The target is alkyl hydroperoxide reductase subunit C, a peroxiredoxin that reduces peroxides, and the sequence here may be only part of the protein. The site combines a stretch of β-strand, the loop that follows it and a neighbouring helix with several hydrophobic side chains.

Target sequence: MRSVFIIDPNKKVRLTITYPASTGRNFAEVLRVLDSLQLTDEHKLATPVNWQDGDDCIIVPAVSNEEAKTLFPEGWDEQKPYLRLVKQPKRS

The binder is a 126-residue nanobody, with this starting sequence: QVQLQESGGGLVQAGGSLRLSCAASGGTSKIHQMAWFRQAPGKAREFAAGIDTIFGGTDYEDSVKGRFTISRDNAKNTMYLQMNSLKPEDTAVYYCAASNYIIIDDDRRADYYKYWGKGTQVTVSS

Structure prediction before any mutation:
């Protein structure tokens, strides 16, 4: 077994991937998670399934529509009350 | 933005020593892992040594263990690489690298690091 860990500044493990010894790692997946963590740690967003850096993001449910108007003034695509899509903001 | 500046490279005889420095500036609170990579002529850039700012953990490529020592001066935001018992095969451009997350992986990949210096040349003559 071979594992990859990503640990944040607060000593929290943010990713664990464990591979069988016979299966090579997918390094693109590790980098994809790094991109997502950097983005979502700076914004009140989540990244959807199969997200790649540059794709639309989801406004987290804890953000009300009123707060979302302030945070995302260009608006969002509301596919469902719990699924609001915005363009990915630029990372700082 | 985070900026990294290497210094301390040069020409040294085999068996000699050098101390490399990497000064970090601009948003250093974002830096939680730092490393030295080196690139010999005609070769890919490869990990030499690493240090984290959270656990104080150090890590070394096998070919440099016992000869190289990585350290950090928190007051100066500066990382050091003490290189002793230098060999001609240590000849390379040495790069300082930094990441905003700690990544634990047996492959200490360069693309895990977001911030890079411009490099400093180390030449070890026989």
């Amino acid at each position: 077994m071979r594992s990859v860990f990503i640990i944040d500044p607060n000593k929290k493990v943010r990713l664990t991937i464990t591979y069988p010894a016979s299966t090579g790692r997918n390094f693109a997946e590790v980098l994809r998670v790094l991109d997502s963590l950097q983005l979502t740690d700076e914004h009140k967003l989540a990244t959807p399934v199969n997200w790649q850096d540059g794709d639309d993001c989801i406004i987290v449910p804890a953000v009300s529509n009123e707060e979302a108007k302030t945070l995302f003034p260009e608006g969002w695509d509301e596919q469902k009350p719990y699924l609001r899509l915005v363009k990915q903001p630029k990372r700082s | 933005q985070v900026q990294l500046q290497e210094s301390g490279g040069g020409l040294v005889q085999a068996g000699g020593s050098l101390r490399l420095s990497c000064a970090a500036s601009g948003g250093t609170s974002k830096i939680h892992q730092m490393a030295w990579f080196r690139q010999a002529p005609g070769k890919a850039r490869e990990f030499a040594a690493g240090i984290d700012t959270i656990f104080g953990g150090t890590d070394y490529e096998d070919s440099v263990k016992g000869r190289f020592t990585i350290s950090r001066d928190n007051a100066k935001n500066t990382m050091y690489l003490q290189m002793n018992s230098l060999k001609p095969e240590d000849t390379a451009v040495y790069y300082c690298a930094a990441s905003n997350y700690i990544i634990i992986d047996d492959d200490r990949r360069a693309d895990y690091y977001k911030y890079w210096g411009k490099g400093t040349q180390v030449t070890v003559s026989s």

Residues are numbered sequentially along each chain, without an antibody numbering scheme. Every structure and binding outcome below is a computer prediction, with nothing measured in the lab.

In the starting model, the binder's CDR3 runs along the target's strand at Phe5 and Ile7 and reaches across its helix from Phe27 to Asp41. CDR1 and CDR2 meet the target's loop around Pro9 and Lys11. Each variant is built on, and compared with, the baseline, meaning the best design so far.

## Variant 1: positions 30, 102 and 103

The substitutions are Lys30→Thr, Ile102→Leu and Ile103→Tyr. In the starting binder, Lys30 grazes the target's Ser92, Ile102 makes a backbone hydrogen bond with its Ile7, and Ile103 rests against its Leu34.

If you make all three, predicted binding drops sharply. No reliable pose emerges, so there are no new contacts to read. Tyrosine may be too bulky between strand and helix, but this variant cannot single out a cause.

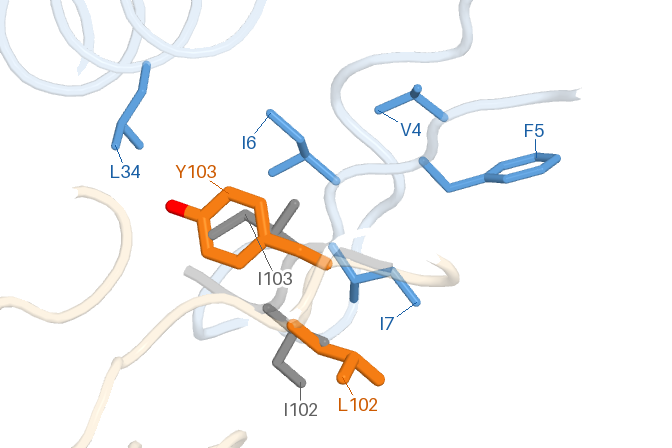
Ile103→Tyr and Ile102→Leu near the target's Phe5, Ile6, Ile7 and Leu34, with old side chains in gray, new ones in orange and target residues in blue. These views use one predicted model apiece and draw its polar contacts as dashes; the text counts only contacts that most of the models share.

## Variant 2: position 104

Next is Ile104→Thr. The isoleucine pairs backbone to backbone with the target's Phe5 and lies against both Phe5 and Ile7.

After this substitution, predicted affinity is about level with the baseline, which stays as it is. Threonine keeps the pairing and the Phe5 packing, and adds a hydrogen bond to the Phe5 backbone. It loses Ile7, and the binder's Tyr101 loses the target's Ile6. The polar gain may offset the lost packing.

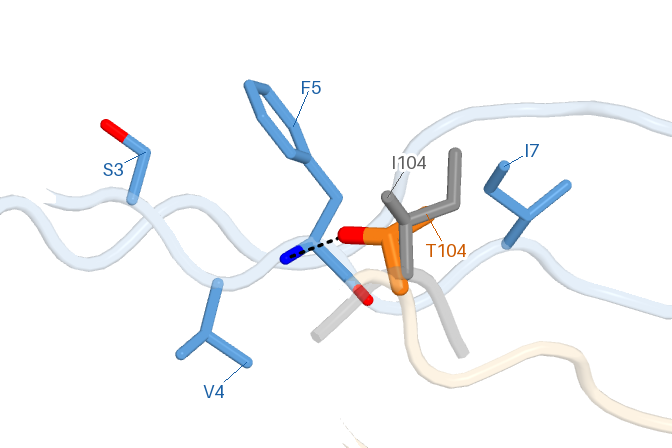
Ile104→Thr beside the target's Val4, Phe5 and Ile7.

## Variant 3: position 112

Tyr112→Phe removes the hydroxyl from a ring that sits on Val30 and Leu31 of the target's helix.

With it applied, binding is expected to weaken. Phenylalanine keeps both contacts and even reaches the target's Phe27, so the contacts don't explain the loss. The tyrosine stays.

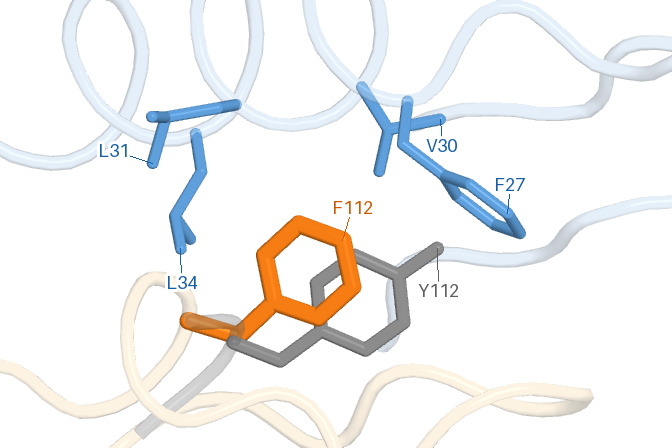
Tyr112→Phe with the target's Phe27, Val30, Leu31 and Leu34.

## Variant 4: position 102

Here Ile102→Leu is made alone. The isoleucine's contact with the target is its backbone hydrogen bond to Ile7.

Carrying leucine, the binder is predicted to bind better, and this becomes the baseline. Leu102 keeps the bond and also packs against Ile7. Leucine branches one carbon farther from the backbone, which plausibly helps it reach that hydrophobic neighbour.

Elsewhere, the binder's His32 gains a hydrogen bond to the target's Asp8 backbone and a contact with Lys11, while Ile104 lets go of the target's Ile7 and Tyr112 of its Val30. In hindsight, variant 1 probably suffered from its other substitutions or from the combination.

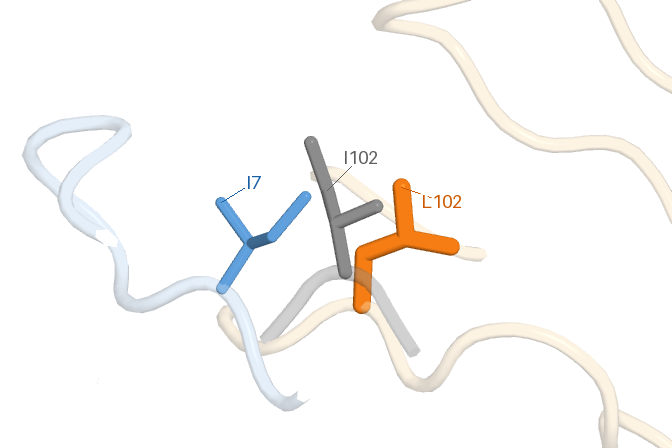
Ile102→Leu next to the target's Ile7.

## Variant 5: positions 101, 102 and 106

This one combines Tyr101→Phe, Leu102→Pro and Asp106→Asn. Tyr101 touches the target's Asp8, Pro9, Leu34, Leu37 and Gln38, and hydrogen-bonds to Asp41 and the Leu37 backbone. Leu102 pairs with and packs on the target's Ile7, and Asp106 lies against its Phe27.

With these in place, the binder is predicted to fall far short of the baseline, and no dependable pose is found. Phenylalanine has no hydroxyl for hydrogen bonding, and proline has no backbone NH to offer a partner strand. Either could be responsible, though neither is isolated.

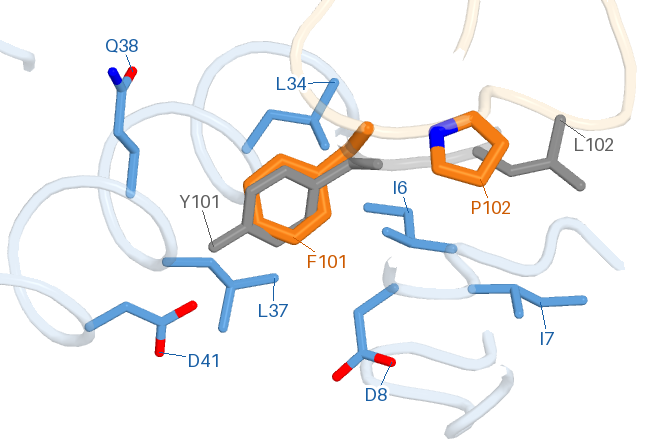
Tyr101→Phe and Leu102→Pro with the target's Ile7, Asp8, Leu34, Leu37 and Asp41.

## Variant 6: positions 57, 100 and 106

The substitutions are Gly57→Asn, Asn100→Lys and Asp106→Ser. Gly57, in CDR2, has no consistent contact with the target, Asn100 touches the target's Pro9, and Asp106 its Phe27.

Compared with the baseline, this set is predicted to enhance affinity, so all three are carried forward alongside Leu102. Asn57 still makes no lasting contact, and Lys100 and Ser106 keep their predecessors' partners. The gains are indirect: the binder's Asp105 forms a backbone hydrogen bond with the target's Arg25, and Tyr112 packs on the target's Phe27 and hydrogen-bonds to its backbone.

Removing a charge beside an aromatic ring might help CDR3 settle, but no single substitution can take the credit.

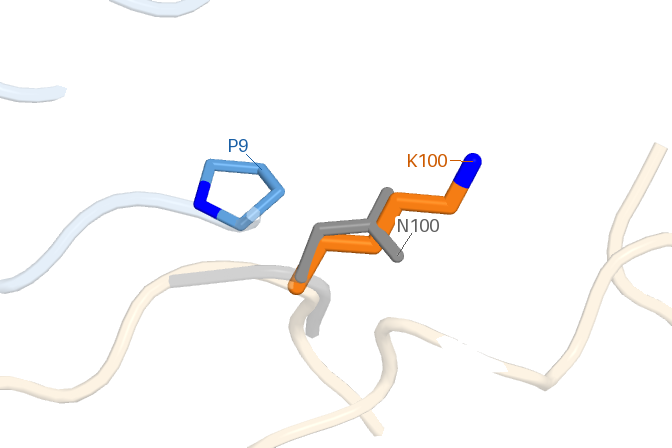
Asn100→Lys beside the target's Pro9.

## Variant 7: position 112

Tyr112→Leu replaces a residue that now touches the target's Phe27, Val30, Leu31 and Leu34 and hydrogen-bonds to the Phe27 backbone.

If you make this change, predicted binding goes down. Leucine reaches only Leu31 and Leu34, and the hydrogen bond is gone. The binder's Ile54, Tyr101 and Ile103 gain contacts with the target's Ile7, Leu37 backbone and Leu34, respectively, but that is apparently not enough. The baseline keeps tyrosine.

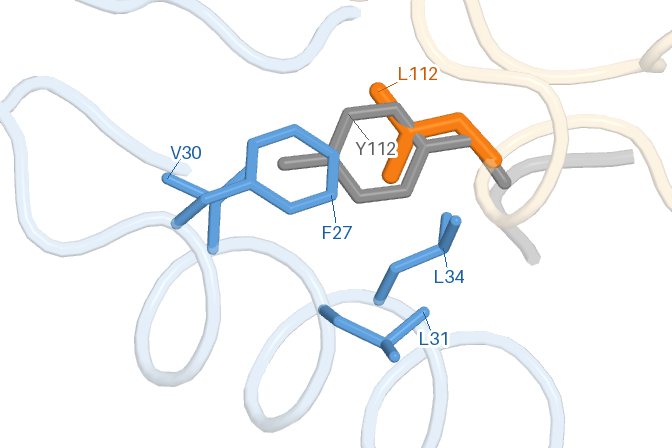
Tyr112→Leu against the target's Phe27, Val30, Leu31 and Leu34.

## Variant 8: position 112

Tyr112→Val puts a smaller, β-branched side chain in place of the same ring, which spans the target's helix from Phe27 to Leu34.

After this substitution, predicted affinity is roughly on a par with the baseline, and valine is not adopted. It only brushes Leu31 and Leu34. The binder's Ile54 and Tyr101 make the same gains as in variant 7, and Ile103 picks up the target's Ile6.

The contacts don't explain why valine holds up when leucine and phenylalanine do not. Clearly, more packing at position 112 does not guarantee a better prediction.

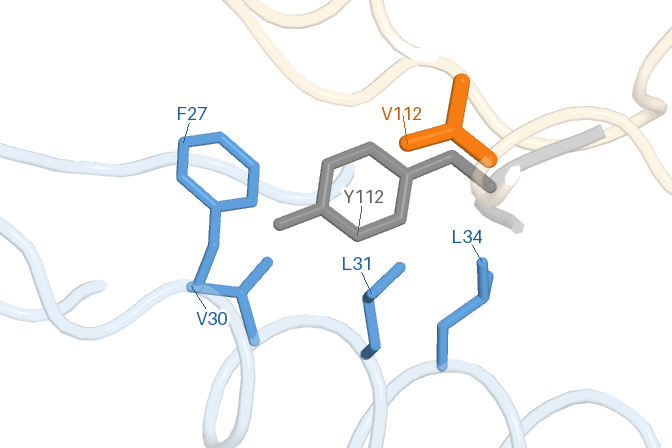
Tyr112→Val near the target's Phe27, Val30, Leu31 and Leu34.

## Variant 9: position 104

Ile104→Phe changes a residue that pairs with the backbone of the target's Phe5 and packs on that residue.

With it applied, binding is expected to hold steady, leaving the baseline unchanged. Phenylalanine keeps both interactions. The binder's Ile54 gains the target's Ile7 and Ile103 gains its Ile6 and Leu34, while Asp105 loses its bond to the target's Arg25. Since threonine is also tolerated, the backbone pairing probably matters more here than side-chain size.

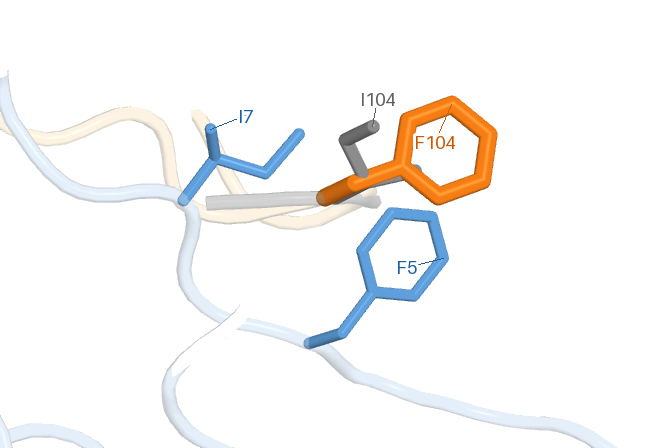
Ile104→Phe alongside the target's Phe5 and Ile7.

## Variant 10: positions 101, 103 and 106

This variant has Tyr101→Arg, Ile103→Val and Ser106→Ala. Tyr101 contacts the target's Ile6, Asp8, Pro9, Leu34, Leu37 and Gln38 and hydrogen-bonds to Asp41. Ile103 touches the target's Val30, and Ser106 its Phe27.

Carrying these, the binder is predicted to bind far worse, with no convincing pose. Arginine might seem a good partner for the nearby aspartates, but it brings a flexible, charged chain into a partly hydrophobic pocket. The shorter side chain at 103 may also contribute.

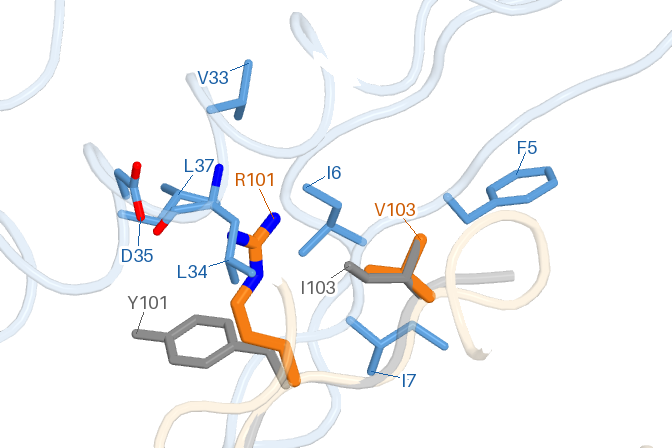
Tyr101→Arg and Ile103→Val, laid onto the earlier design's pose, near the target's Ile6, Ile7, Leu34 and Leu37.

## Variant 11: positions 101, 105 and 112

Now Tyr101→Arg comes with Asp105→Asn and Tyr112→Phe. Tyr101 sits between the target's strand, loop and helix, Asp105 makes a backbone hydrogen bond with the target's Arg25, and Tyr112 covers its helix from Phe27 to Leu34.

With these in place, the modelled binder greatly underperforms the baseline and again has no trustworthy pose. Arg101 is the shared suspect in this variant and the previous one, although Phe112 was unfavorable by itself on the starting design.

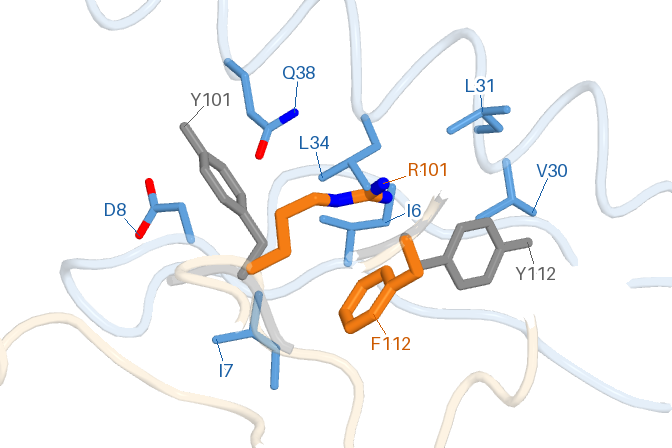
Tyr101→Arg and Tyr112→Phe, laid onto the earlier design's pose, with the target's Ile6, Asp8, Val30, Leu31, Leu34 and Gln38.

## Variant 12: position 112

Tyr112→Asn puts a small polar amide where the ring meets the target's Phe27, Val30, Leu31 and Leu34.

Compared with the baseline, it is predicted to reduce affinity. Asparagine touches only Leu34 and does not reproduce the bond to the Phe27 backbone, though the binder's Ile103 gains the target's Ile6 and Leu34. An amide may suit this greasy surface poorly. Lost contact alone is an incomplete explanation, given the valine result.

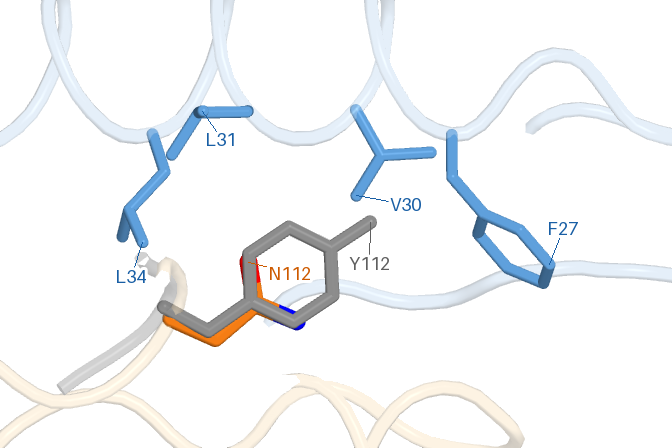
Tyr112→Asn facing the target's Phe27, Val30, Leu31 and Leu34.

## Variant 13: positions 30, 101 and 105

The substitutions are Lys30→Met, Tyr101→His and Asp105→Tyr. In the baseline, Lys30 rests on the target's Pro9 and hydrogen-bonds to its Asn10. Tyr101 reaches the target's Leu37 and Asp41 from its pocket, and Asp105 bonds through the backbone to the target's Arg25.

If you make these three, predicted binding falls steeply. Met30 keeps Pro9 but loses Asn10. His101 retains much of the packing yet misses Leu37 and Asp41. Tyr105 keeps the Arg25 bond and adds the target's Phe5, while Ile104 regains the target's Ile7. The lost hydrogen bonds plausibly outweigh the extra packing, but the effects cannot be separated.

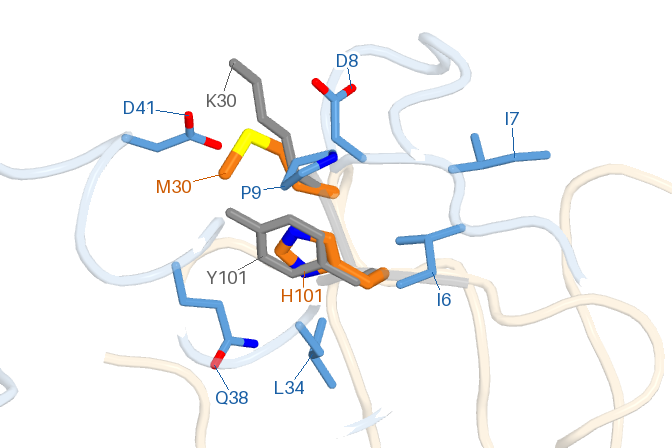
Tyr101→His and Lys30→Met around the target's Asp8, Pro9, Leu34, Gln38 and Asp41.

## Variant 14: position 101

Tyr101→Asn is made alone, replacing the ring that links the target's Ile6, Asp8 and Pro9 with Leu34, Leu37, Gln38 and Asp41.

After this substitution, the binder shows a large loss in predicted affinity. Asparagine keeps only Leu34 and forms a hydrogen bond to the target's Ile7 backbone, and the binder's Ile104 also touches Ile7. This isolates position 101 as important, probably because tyrosine both fills the pocket and reaches Asp41 with its hydroxyl. That reading fits the phenylalanine, arginine and histidine variants too.

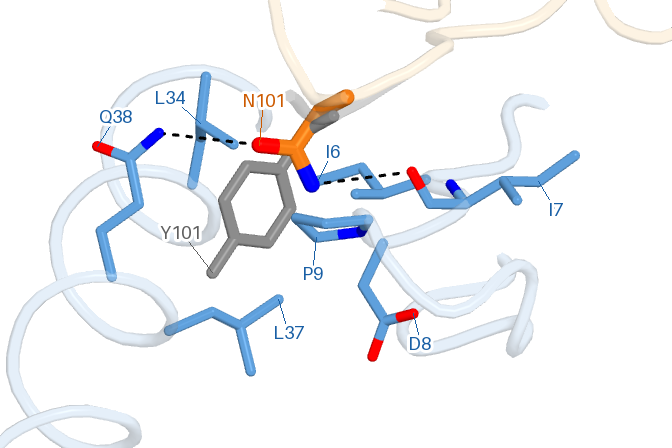
Tyr101→Asn among the target's Ile6, Ile7, Pro9, Leu34, Leu37 and Gln38.

## Variant 15: positions 54, 104 and 114

This set is Ile54→Glu, Ile104→Tyr and Lys114→Thr. Ile54 lightly touches the target's Ile7 and Lys11, Ile104 pairs with its Phe5, and Lys114 forms a salt bridge with its Glu42.

With these applied, binding is expected to be greatly reduced. Glu54 makes a salt bridge with Lys11, Tyr104 keeps the pairing and packs on Phe5 and Ile7, and Thr114 trades Glu42 for a hydrogen bond to the target's Gln38. Despite some gains elsewhere, the binder's Phe55, Lys100 and Ile103 lose the target's Ile7, Pro9 and Val30, respectively.

Since position 104 accepts phenylalanine, the charge changes look more suspect, though none is tested alone. A new salt bridge is no guarantee of a predicted gain.

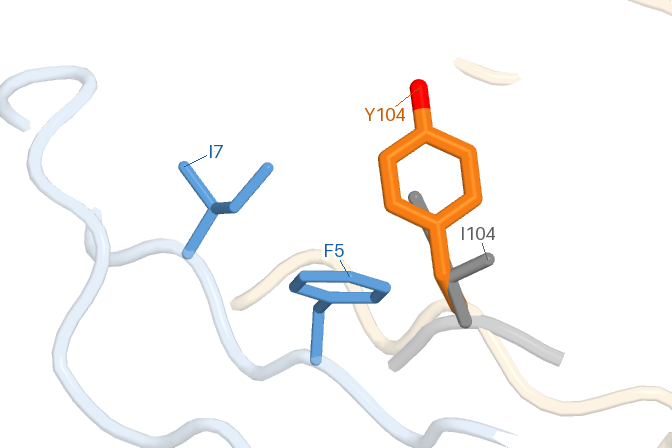
Ile104→Tyr beside the target's Phe5 and Ile7.

## Variant 16: positions 104, 111 and 114

Here the substitutions are Ile104→Gln, Asp111→Tyr and Lys114→Ser. The original residues contact the target's Phe5, Leu31 and Glu42, in that order.

Carrying them, the binder is predicted to bind much more weakly, and no credible pose is obtained. Like variant 15, this removes the lysine opposite Glu42, hinting that the salt bridge is useful. Both variants also change position 104, however, and a bulky ring at 111 could cause trouble of its own.

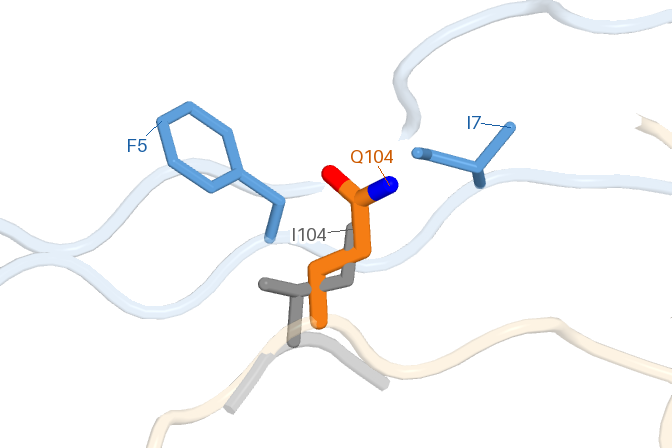
Ile104→Gln near the target's Phe5 and Ile7.

## Variant 17: positions 101, 106 and 111

Tyr101→His returns with Ser106→Val and Asp111→Met. Tyr101 occupies its pocket and bonds to the target's Asp41, Ser106 touches the target's Phe27, and Asp111 its Leu31.

With these in place, the binder is predicted to underperform the baseline, though less severely than variant 13. His101 loses the target's Ile6, Leu37 and Asp41. Val106 adds the target's Arg25 and Met111 adds Phe27, but the binder's Tyr112 loses Phe27 and Leu34 packing. The added hydrophobic contacts apparently fail to cover those losses.

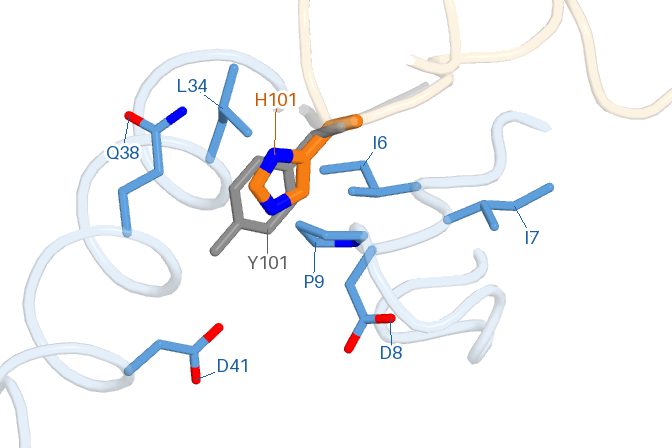
Tyr101→His with the target's Ile6, Asp8, Pro9, Leu34, Gln38 and Asp41.

## Variant 18: positions 32, 54 and 109

The substitutions are His32→Thr, Ile54→Thr and Arg109→Phe. His32 packs against the target's Pro9 and Lys11 and hydrogen-bonds to the Pro9 backbone. Ile54 skims the target's Ile7 and Lys11, and Arg109 lies on its Phe27.

Compared with the baseline, this set is predicted to lower affinity. Thr32 keeps only the Pro9 packing, Thr54 has no stable contact, and Phe109 stays on Phe27. The binder's Ile104 gains the target's Ile7, but Lys30, Lys100 and Ser106 lose its Asn10, Pro9 and Phe27, respectively. A looser grip on the target's loop is a plausible cause.

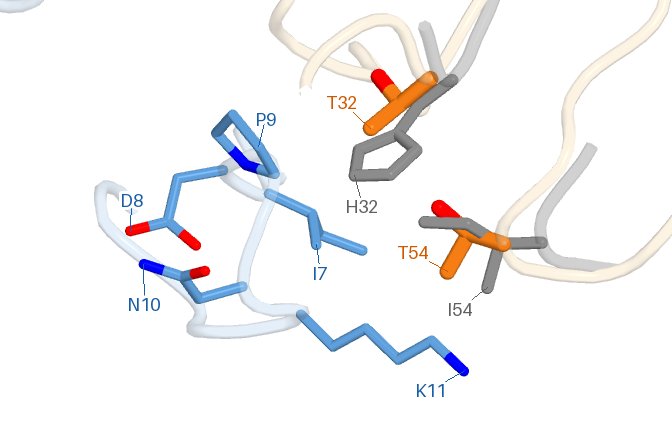
His32→Thr and Ile54→Thr by the target's Ile7, Pro9, Asn10 and Lys11.

## Variant 19: position 103

Ile103→Ala trims a side chain that packs against the target's Val30.

If you make this change, predicted binding goes down a long way. Alanine makes only glancing contact with the target's Phe5, Ile6 and Val30. The binder also loses Asp105's bond to the target's Arg25, along with Ser106's packing and Tyr112's hydrogen bond at its Phe27. Isoleucine probably fills the space between strand and helix and supports the rest of CDR3, a larger role than its modest contacts suggest.

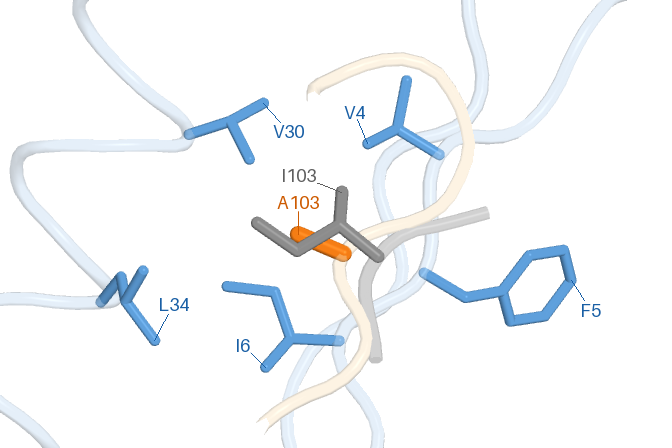
Ile103→Ala among the target's Phe5, Ile6, Val30 and Leu34.

## The resulting design

The best design overall is variant 6, carrying Gly57→Asn, Asn100→Lys, Ile102→Leu and Asp106→Ser. It is predicted to bind far better than the starting nanobody, with moderate confidence in the modelled interface.

Final sequence: QVQLQESGGGLVQAGGSLRLSCAASGGTSKIHQMAWFRQAPGKAREFAAGIDTIFGNTDYEDSVKGRFTISRDNAKNTMYLQMNSLKPEDTAVYYCAASKYLIIDSDRRADYYKYWGKGTQVTVSS

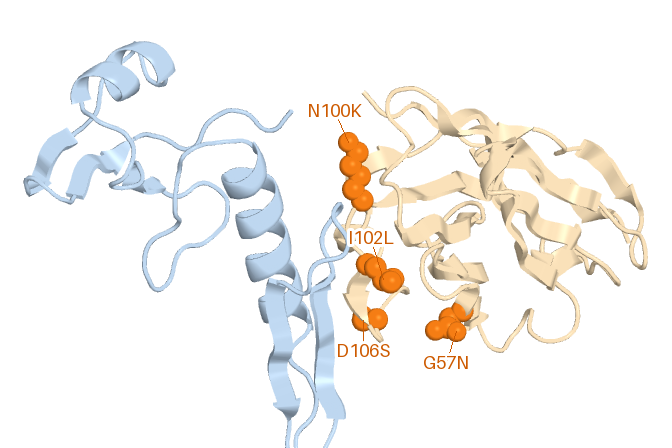
The whole final complex, with the target in pale blue, the binder in pale orange and side chains that differ from the start as orange spheres.

The predictions favor a CDR3 that pairs with the target's strand, through binder positions 102 and 104 opposite Ile7 and Phe5, while filling the space beside the helix. Position 101 wants tyrosine, packed near the target's Leu34 and Leu37 and bonded to Asp41. Position 102 prefers leucine to isoleucine. Position 103 does best with isoleucine: alanine is costly, and valine and tyrosine appear only in poorly performing combinations.

Position 104 is more forgiving, accepting threonine or phenylalanine. At 112, tyrosine over the target's Phe27 to Leu34 is favored above phenylalanine, leucine and asparagine, although valine is about equal. Asn57, Lys100 and Ser106 are supported only as a set. Evidence is also indirect for keeping the binder's Lys30 and His32 on the target's loop and Lys114 opposite its Glu42.

The predictions argue most strongly against shrinking the side chains at 101 and 103. They also suggest avoiding arginine at 101, proline in the paired strand, and extra peripheral contacts bought at the expense of that central fit.